The surface this nanobody covers is mostly helical, a patch of small and hydrophobic side chains interspersed with charged ones, many of them glutamates. It belongs to Ferp_1430, an archaeal protein of the UPF0147 family.

Target sequence: MNEALKNALDILNKIIHDDSVPRNVRRVASEIKEELSSGENIAVKAATAISTLEELSADPNLPMHVRTMIWNLTSQLERLAVE

Starting nanobody: QVQLVESGGGLVQAGDSLRLSCAASGRTDGIVLSGWFRQALGKEREFVAVINKSGSRTYYTDSVKGRFTISRDNAKNTVYLQMNSLKPEDTAVYYCARFVSYARRLRNPGVPFDYWGQGTQVTVSS

The predicted pose of the binder on its target:
Amino acid sequence: MNEALKNALDILNKIIHDDSVPRNVRRVASEIKEELSSGENIAVKAATAISTLEELSADPNLPMHVRTMIWNLTSQLERLAVE
Amino acid sequence: QVQLVESGGGLVQAGDSLRLSCAASGRTDGIVLSGWFRQALGKEREFVAVINKSGSRTYYTDSVKGRFTISRDNAKNTVYLQMNSLKPEDTAVYYCARFVSYARRLRNPGVPFDYWGQGTQVTVSS
């Protein structure tokens, strides 16, 4: 398994199972996990996920730890988008 | 619900340039990524270049880096692919695509993941 993919899936699982993360963010994380697990068009799926997460991060009310999780996730997704 | 119109394809010689355009109409507010794919005869469709809504992020497949440039004009709802130093191996049908935010899909289950143009032929003779 690609190291960036493994790291992204790990972060996604943390987001999905963290009740302190807003429900809309947890649902998006679950969708991203499903898309990346299907194995096709990973670069485009990662790029779409990055763009989706940027929109979610525009909410000024996101908790700090959620912003950090999204930043870390985006870093891993960026590595997938170039491959 | 979204219509994509490609233009700019044609027959050119190796070393030439072409510029492809993809104008979108309809409801585009949920689209977060746009770009170009290509399919050569007998091959699978492959990613060429994508650009996010603001234009701040671009991604290219390795074989076109340094030769192709994706850009957008949001006032015209149009995405461009500038193709320089064309090679015979760039010969393909080029498809414009637009991709919908995962958040938009979750709120509106009937919205498709993506929209595609009908394709424009680019042929590069040696």

Residues are numbered sequentially along each chain, not by an antibody scheme. Each variant makes one substitution in the baseline, the best design so far. Every structure and outcome here is a computed prediction, and none has been checked in the lab.

Problem: Lys53, in the nanobody's CDR2 loop, has no steady contact with the target. What does Lys53→Arg do?

Solution: Predicted affinity is essentially unchanged, and the baseline stays. Arg53 forms a salt bridge with the target's Glu55, while the nanobody's Val32 stops packing against that same glutamate. The gain and loss may cancel.

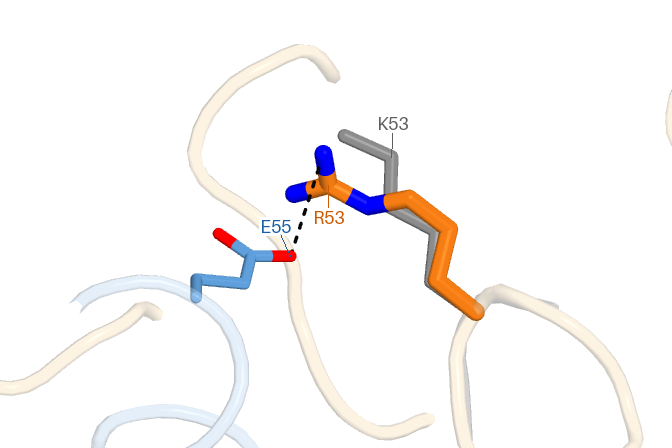
Lys53→Arg beside the target's Glu55, with the old side chain in gray, the new one in orange and target residues in blue. The close-ups each come from a single predicted structure, whose polar contacts are dashed; a bond that most other predictions lack is treated as absent in the text.

Problem: Tyr59 in CDR2 lies against the target's Ala47, Glu78 and Ala81 and hydrogen-bonds to Glu78. How does Tyr59→Gly fare?

Solution: The modelled interaction gets weaker, so tyrosine stays. Glycine has no side chain and makes no lasting contact, which probably leaves uncovered a surface that suits a broad ring.

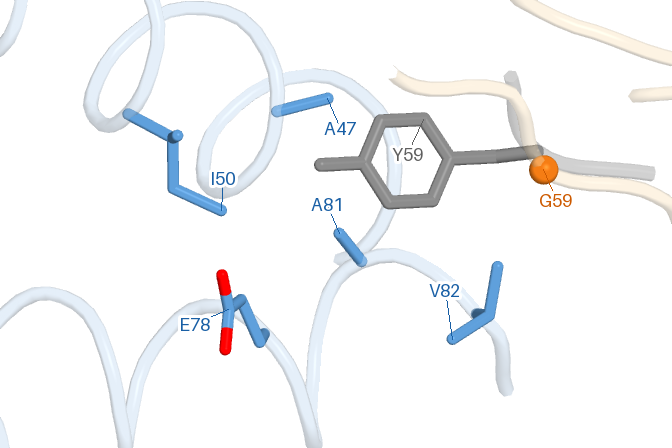
Tyr59→Gly with the target's Ala47, Ile50, Glu78, Ala81 and Val82.

Problem: Ser101 in CDR3 hydrogen-bonds to the target's Glu55. What happens with Ser101→Tyr?

Solution: Predicted affinity decreases sharply, and the variant is dropped. The nanobody no longer settles into a reliable position, so there are no new contacts to read. Tyrosine keeps a hydroxyl but carries it on a large ring, for which there may be no room.

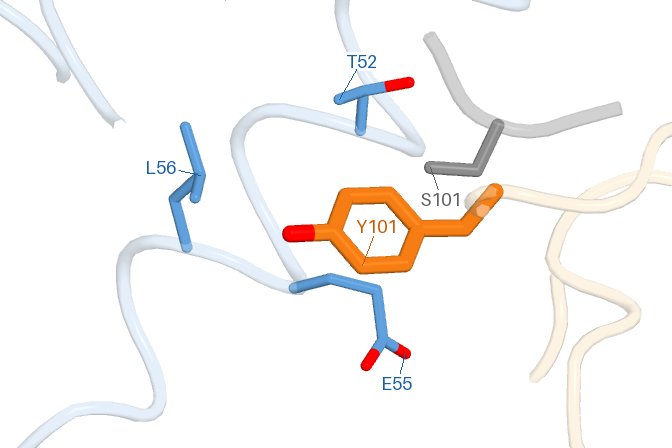
Ser101→Tyr with the target's Thr52, Glu55 and Leu56.

Problem: Phe99 in CDR3 rests on the target's Val44, as do the framework residues Phe37 and Phe47. What is the effect of Phe99→Ala?

Solution: This weakens the modelled interaction, and phenylalanine is kept. Ala99 only grazes the target's Thr48. The nanobody's Phe113 picks up contact with Val44, but its Tyr59 loses hold of Glu78 and its Leu106 leaves Arg27. Removing the ring seems to open a gap and shift the wider fit.

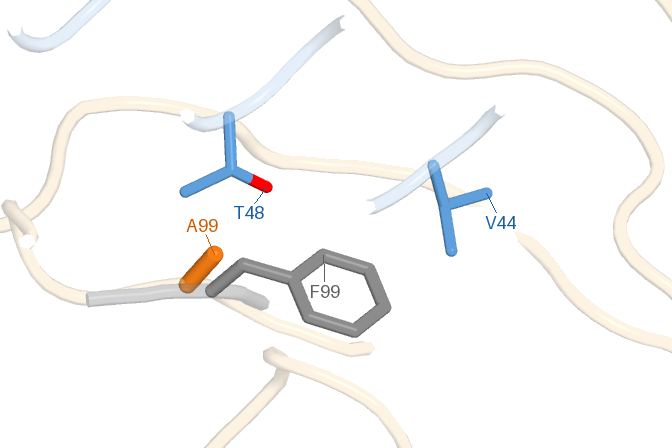
Phe99→Ala with the target's Val44 and Thr48.

Problem: Tyr102 in CDR3 nestles among the target's Glu31, Ile32, Glu35, Thr48, Ala49 and Thr52. It also hydrogen-bonds to the backbone of Lys45 and, through its own backbone, to Thr52. What comes of Tyr102→Arg?

Solution: The modelled interaction gets much weaker, with no dependable binding arrangement, and the baseline stands. The glutamates might seem to invite a positive charge, but much of this pocket is uncharged and probably a poor place to bury one.

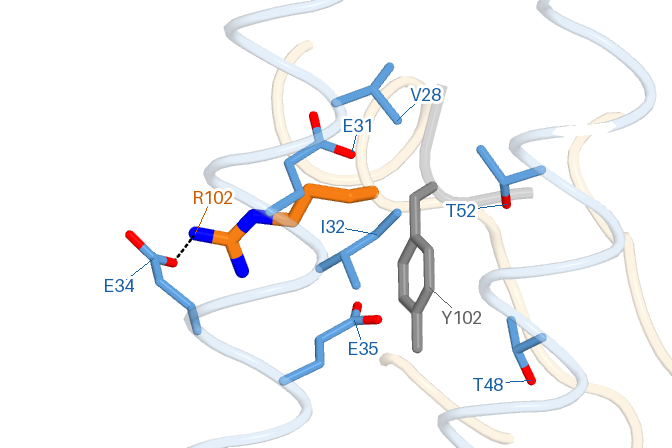
Tyr102→Arg with the target's Val28, Glu31, Ile32, Glu34, Glu35, Thr48 and Thr52.

Problem: With Tyr102 still in that pocket between the target's helices, what about Tyr102→Lys?

Solution: Again predicted affinity falls steeply, the placement of the nanobody is uncertain, and tyrosine stays. Like arginine, lysine offers a flexible, charged chain, which likely cannot reproduce the packing of a rigid ring.

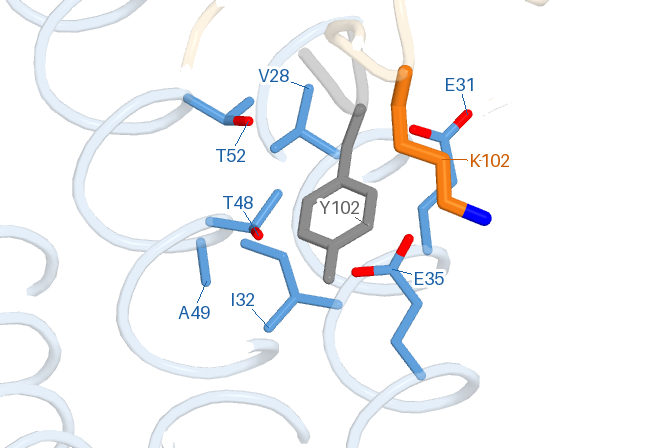
Tyr102→Lys with the target's Val28, Glu31, Ile32, Glu35, Thr48, Ala49 and Thr52.

Problem: Asn52 in CDR2 only brushes the target's Ser51 and Glu54. What does Asn52→Tyr change?

Solution: Predicted affinity decreases, so asparagine remains. The new ring packs against the target's Ala47, Ile50 and Ser51, while the nanobody's Lys53 pairs with Glu55 and its Tyr59 reaches Val82. However, its Arg57 loses packing on Glu54, and Tyr59 lets go of Glu78. The added bulk may win contacts by displacing well-placed neighbors.

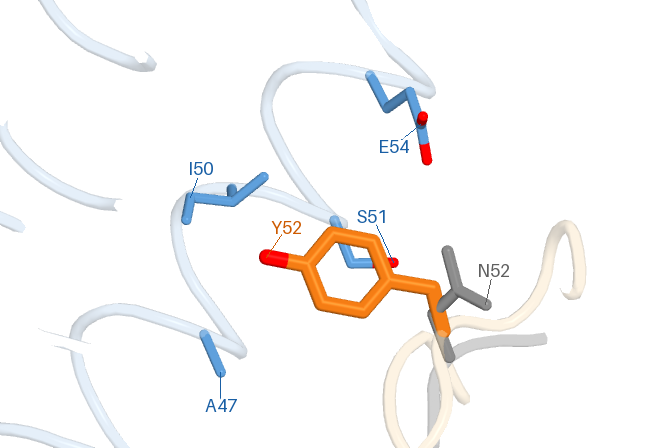
Asn52→Tyr with the target's Ala47, Ile50, Ser51 and Glu54.

Problem: The nanobody's Tyr59 spans the target's Ala47, Glu78 and Ala81, with a hydrogen bond to Glu78. Where does Tyr59→His lead?

Solution: It leads to a weaker modelled interaction and is set aside. His59 touches only Glu78, without the hydrogen bond. Elsewhere the nanobody's Lys53 pairs with Glu55 and its Leu106 meets Glu31, but its Phe47 comes off Val44. Histidine and glycine both give up the alanines, suggesting that covering them takes a larger, more hydrophobic side chain.

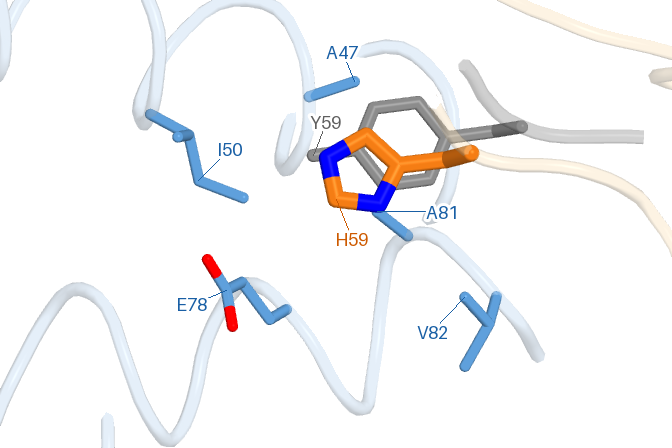
Tyr59→His with the target's Ala47, Ile50, Glu78, Ala81 and Val82.

Problem: The nanobody's Tyr102 contacts nonpolar target residues, Ile32 and Ala49, as well as polar ones. How does Tyr102→Leu perform?

Solution: Predicted affinity drops a long way, and the baseline is retained. No trustworthy structure of the complex emerges. Leucine is uncharged, so charge alone cannot explain the losses at this position, and tyrosine's shape and hydrogen bonding probably matter too.

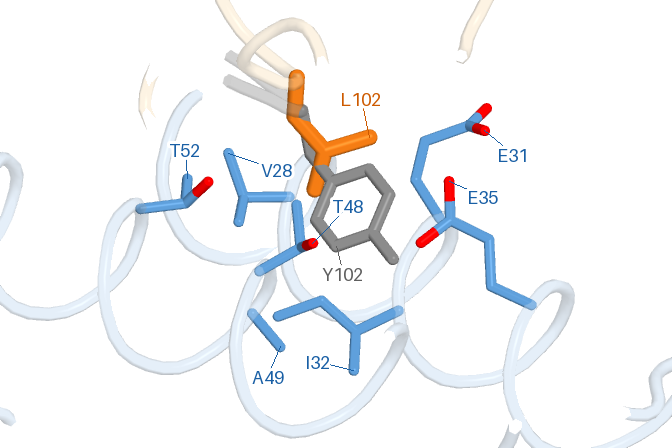
Tyr102→Leu with the target's Val28, Glu31, Ile32, Glu35, Thr48, Ala49 and Thr52.

Problem: Leu106 in CDR3 leans on the target's Arg27 and Val28. What follows from Leu106→Val?

Solution: The modelled interaction gets stronger, and this variant becomes the baseline. Val106 keeps both contacts, adds packing on Glu31 and hydrogen-bonds to Arg27 through its backbone. The shorter side chain may let the loop sit closer to the helix. Elsewhere, the nanobody's Lys53 gains a salt bridge to Glu55, while its Val32 loses Glu55 and its Tyr59 loses Glu78.

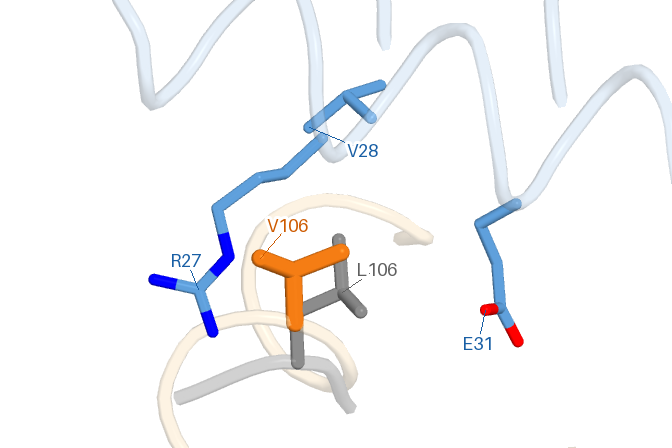
Leu106→Val with the target's Arg27, Val28 and Glu31.

Problem: In this baseline, the nanobody's Ser101 only lightly touches the target's Thr52 and Glu55. What does Ser101→Thr do?

Solution: Predicted affinity decreases greatly, with no convincing placement on the target, so serine stays. Threonine adds just a methyl group. Together with the tyrosine result, this suggests a tight space or a loop shape that depends on serine, though the light contacts do not explain so large an effect.

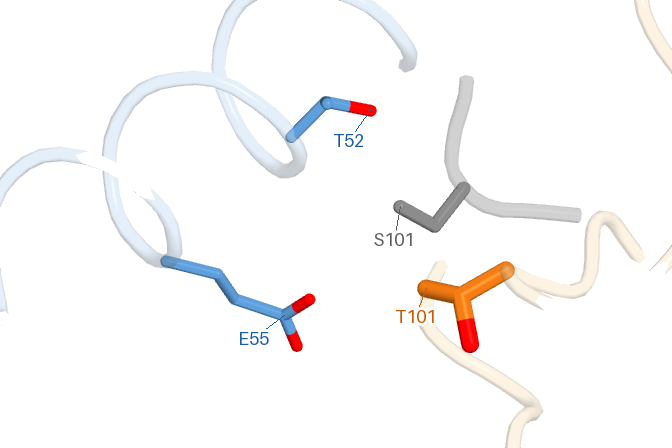
Ser101→Thr laid onto the baseline's pose, with the target's Thr52 and Glu55.

Problem: The nanobody's Val106 sits against the target's Arg27, Val28 and Glu31, with a backbone hydrogen bond to Arg27. How does Val106→Phe compare?

Solution: The modelled interaction is about as strong as before, and valine is kept. Phe106 packs on Arg27 and Val28 but loses Glu31 and the hydrogen bond, and the nanobody's Arg105 loses its salt bridge to Glu31. The ring's larger surface may compensate, so small size alone is unlikely to explain valine's edge over leucine.

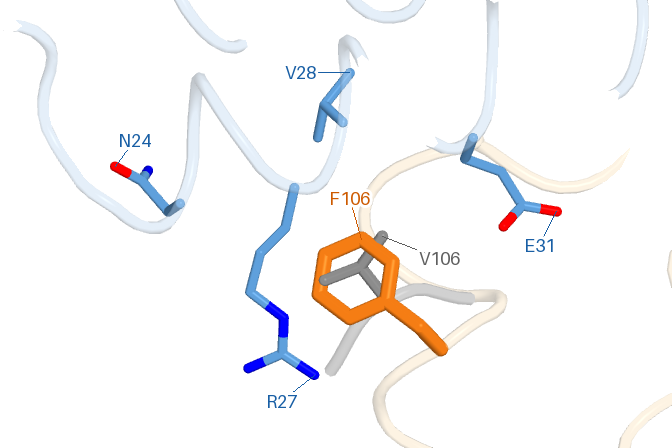
Val106→Phe with the target's Asn24, Arg27, Val28 and Glu31.

Problem: The nanobody's Tyr102 still fills its pocket and hydrogen-bonds to the target's Thr52 and the backbone of Lys45. What is the result of Tyr102→His?

Solution: Predicted affinity decreases, leaving the baseline in place. His102 packs against the same residues, keeps the backbone bond to Thr52 and adds hydrogen bonds to Glu35 and Thr52. It does not bond to Lys45, however. The smaller ring may fill the pocket less fully and fall short of that backbone.

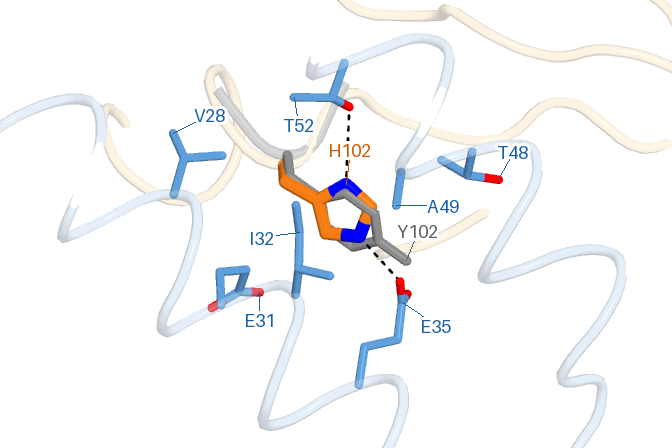
Tyr102→His with the target's Val28, Glu31, Ile32, Glu35, Thr48, Ala49 and Thr52.

Problem: Leu33 in CDR1 packs against the target's Ala47 and Thr48. What happens with Leu33→Tyr?

Solution: The modelled interaction becomes far weaker, and leucine stays. The prediction yields no reliable docking position. Small target residues let leucine come close to the helix, where a longer, rigid ring would plausibly collide.

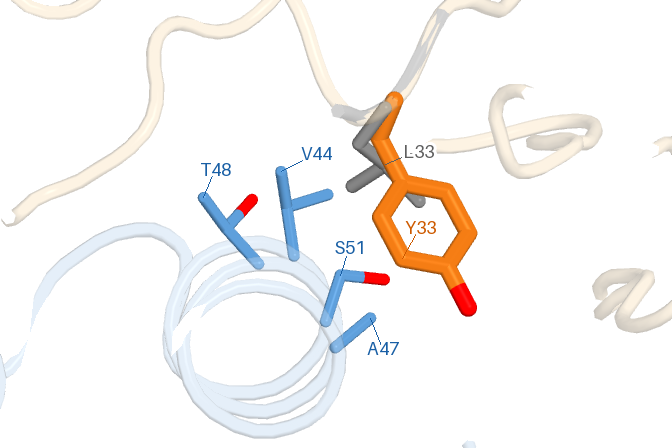
Leu33→Tyr with the target's Val44, Ala47, Thr48 and Ser51.

Problem: The nanobody's Tyr102 reaches from the target's Glu31 and Glu35 across to Lys45 and Thr52. How does Tyr102→Ile fare?

Solution: Predicted affinity goes down, and tyrosine is retained. Ile102 keeps most of the packing and the backbone bond to Thr52 and adds Val28, but it loses Glu35 and the Lys45 bond. The nanobody's Arg105 pairs with Glu35, and its Val106 leaves Val28. As with histidine, the missing reach to Lys45 is a plausible cost. Why isoleucine holds a position when leucine does not is unclear, and the two start from different baselines.

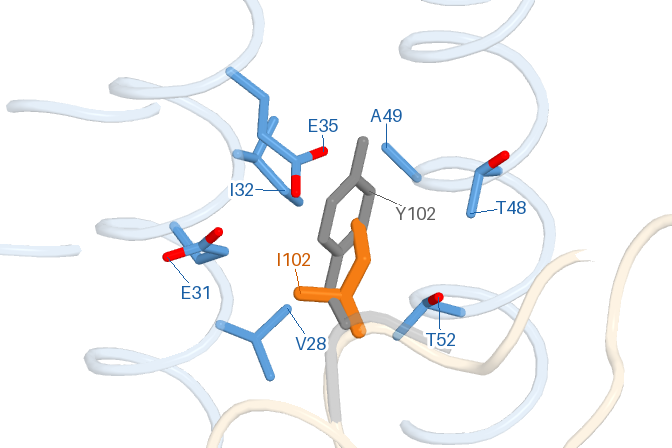
Tyr102→Ile with the target's Val28, Glu31, Ile32, Glu35, Thr48, Ala49 and Thr52.

Problem: Phe113 in CDR3 lies against the target's Glu35. What is the effect of Phe113→Leu?

Solution: Predicted affinity increases, making this the new baseline. Leu113 still packs on Glu35. The nanobody's Ser101 regains its hydrogen bond to Glu55, while its Arg105 loses the salt bridge to Glu31. With the local contact unchanged, the benefit may come from how CDR3 settles around a smaller side chain.

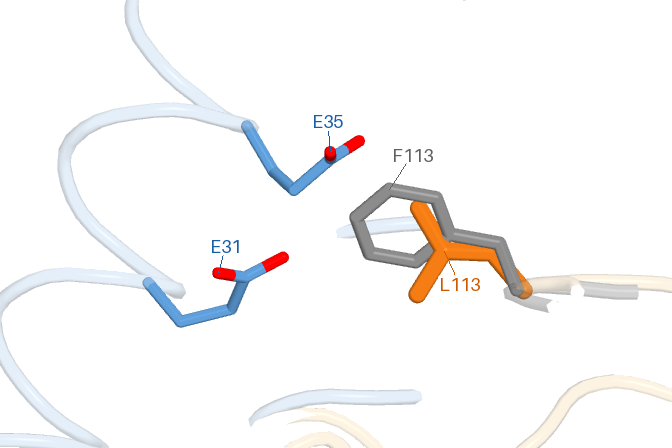
Phe113→Leu with the target's Glu31 and Glu35.

Problem: The nanobody's Lys53 now makes only glancing contact with the target's Glu55. What does Lys53→Arg do in this setting?

Solution: The modelled interaction holds roughly level, and lysine stays. Arg53 finds no steady partner. Since the swap is neutral with or without a salt bridge, that pairing probably contributes little.

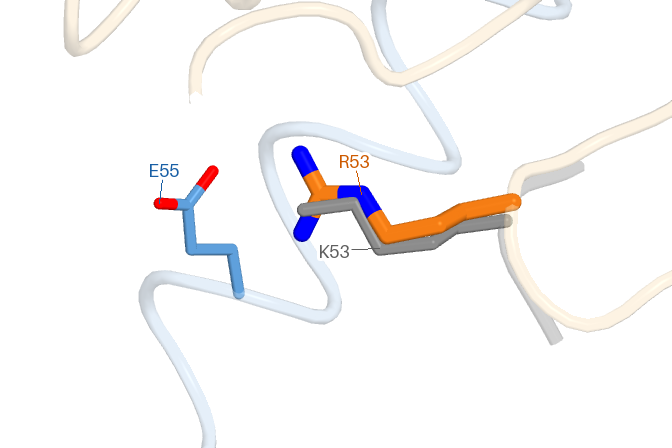
Lys53→Arg with the target's Glu55.

The best design overall carries Leu106→Val and Phe113→Leu. Its predicted affinity is much higher than that of the starting nanobody, and its interface is modelled with confidence.

Final nanobody: QVQLVESGGGLVQAGDSLRLSCAASGRTDGIVLSGWFRQALGKEREFVAVINKSGSRTYYTDSVKGRFTISRDNAKNTVYLQMNSLKPEDTAVYYCARFVSYARRVRNPGVPLDYWGQGTQVTVSS

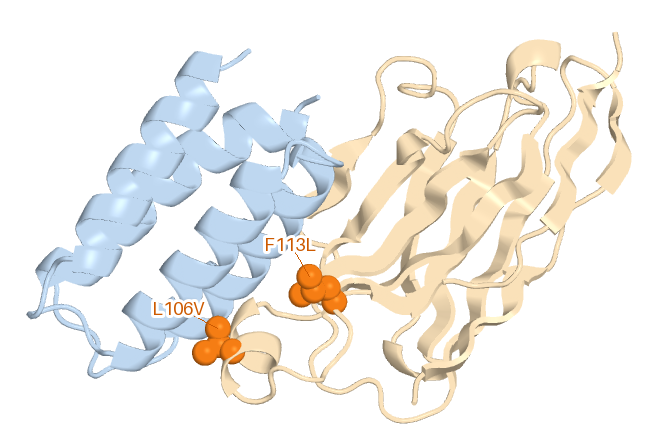
The final complex, with the target in pale blue, the nanobody in pale orange and the side chains that differ from the start as orange spheres.

Above all, the predictions favor tyrosine at nanobody position 102, filling the pocket around the target's Ile32, Thr48, Ala49 and Thr52 and bonding to the Lys45 backbone. They also favor large aromatics at two other sites: Phe99, which joins Phe37 and Phe47 on the target's Val44, and Tyr59, over its Ala47 and Ala81. The nanobody's Arg57 pairs with the target's Glu54 and Glu78, though no variant tests its contribution.

Elsewhere, the predictions favor modest side chains on the nanobody: serine at 101 beside Glu55, leucine at 33 over Ala47 and Thr48, leucine at 113 against Glu35, and valine at 106 against Arg27, Val28 and Glu31, where phenylalanine does about as well. They argue against adding bulk at 33, 52 or 101, shrinking the rings at 59 or 99, and putting a charged or aliphatic chain at 102. Although this surface is rich in glutamates, a close fit appears to count for more than an extra salt bridge.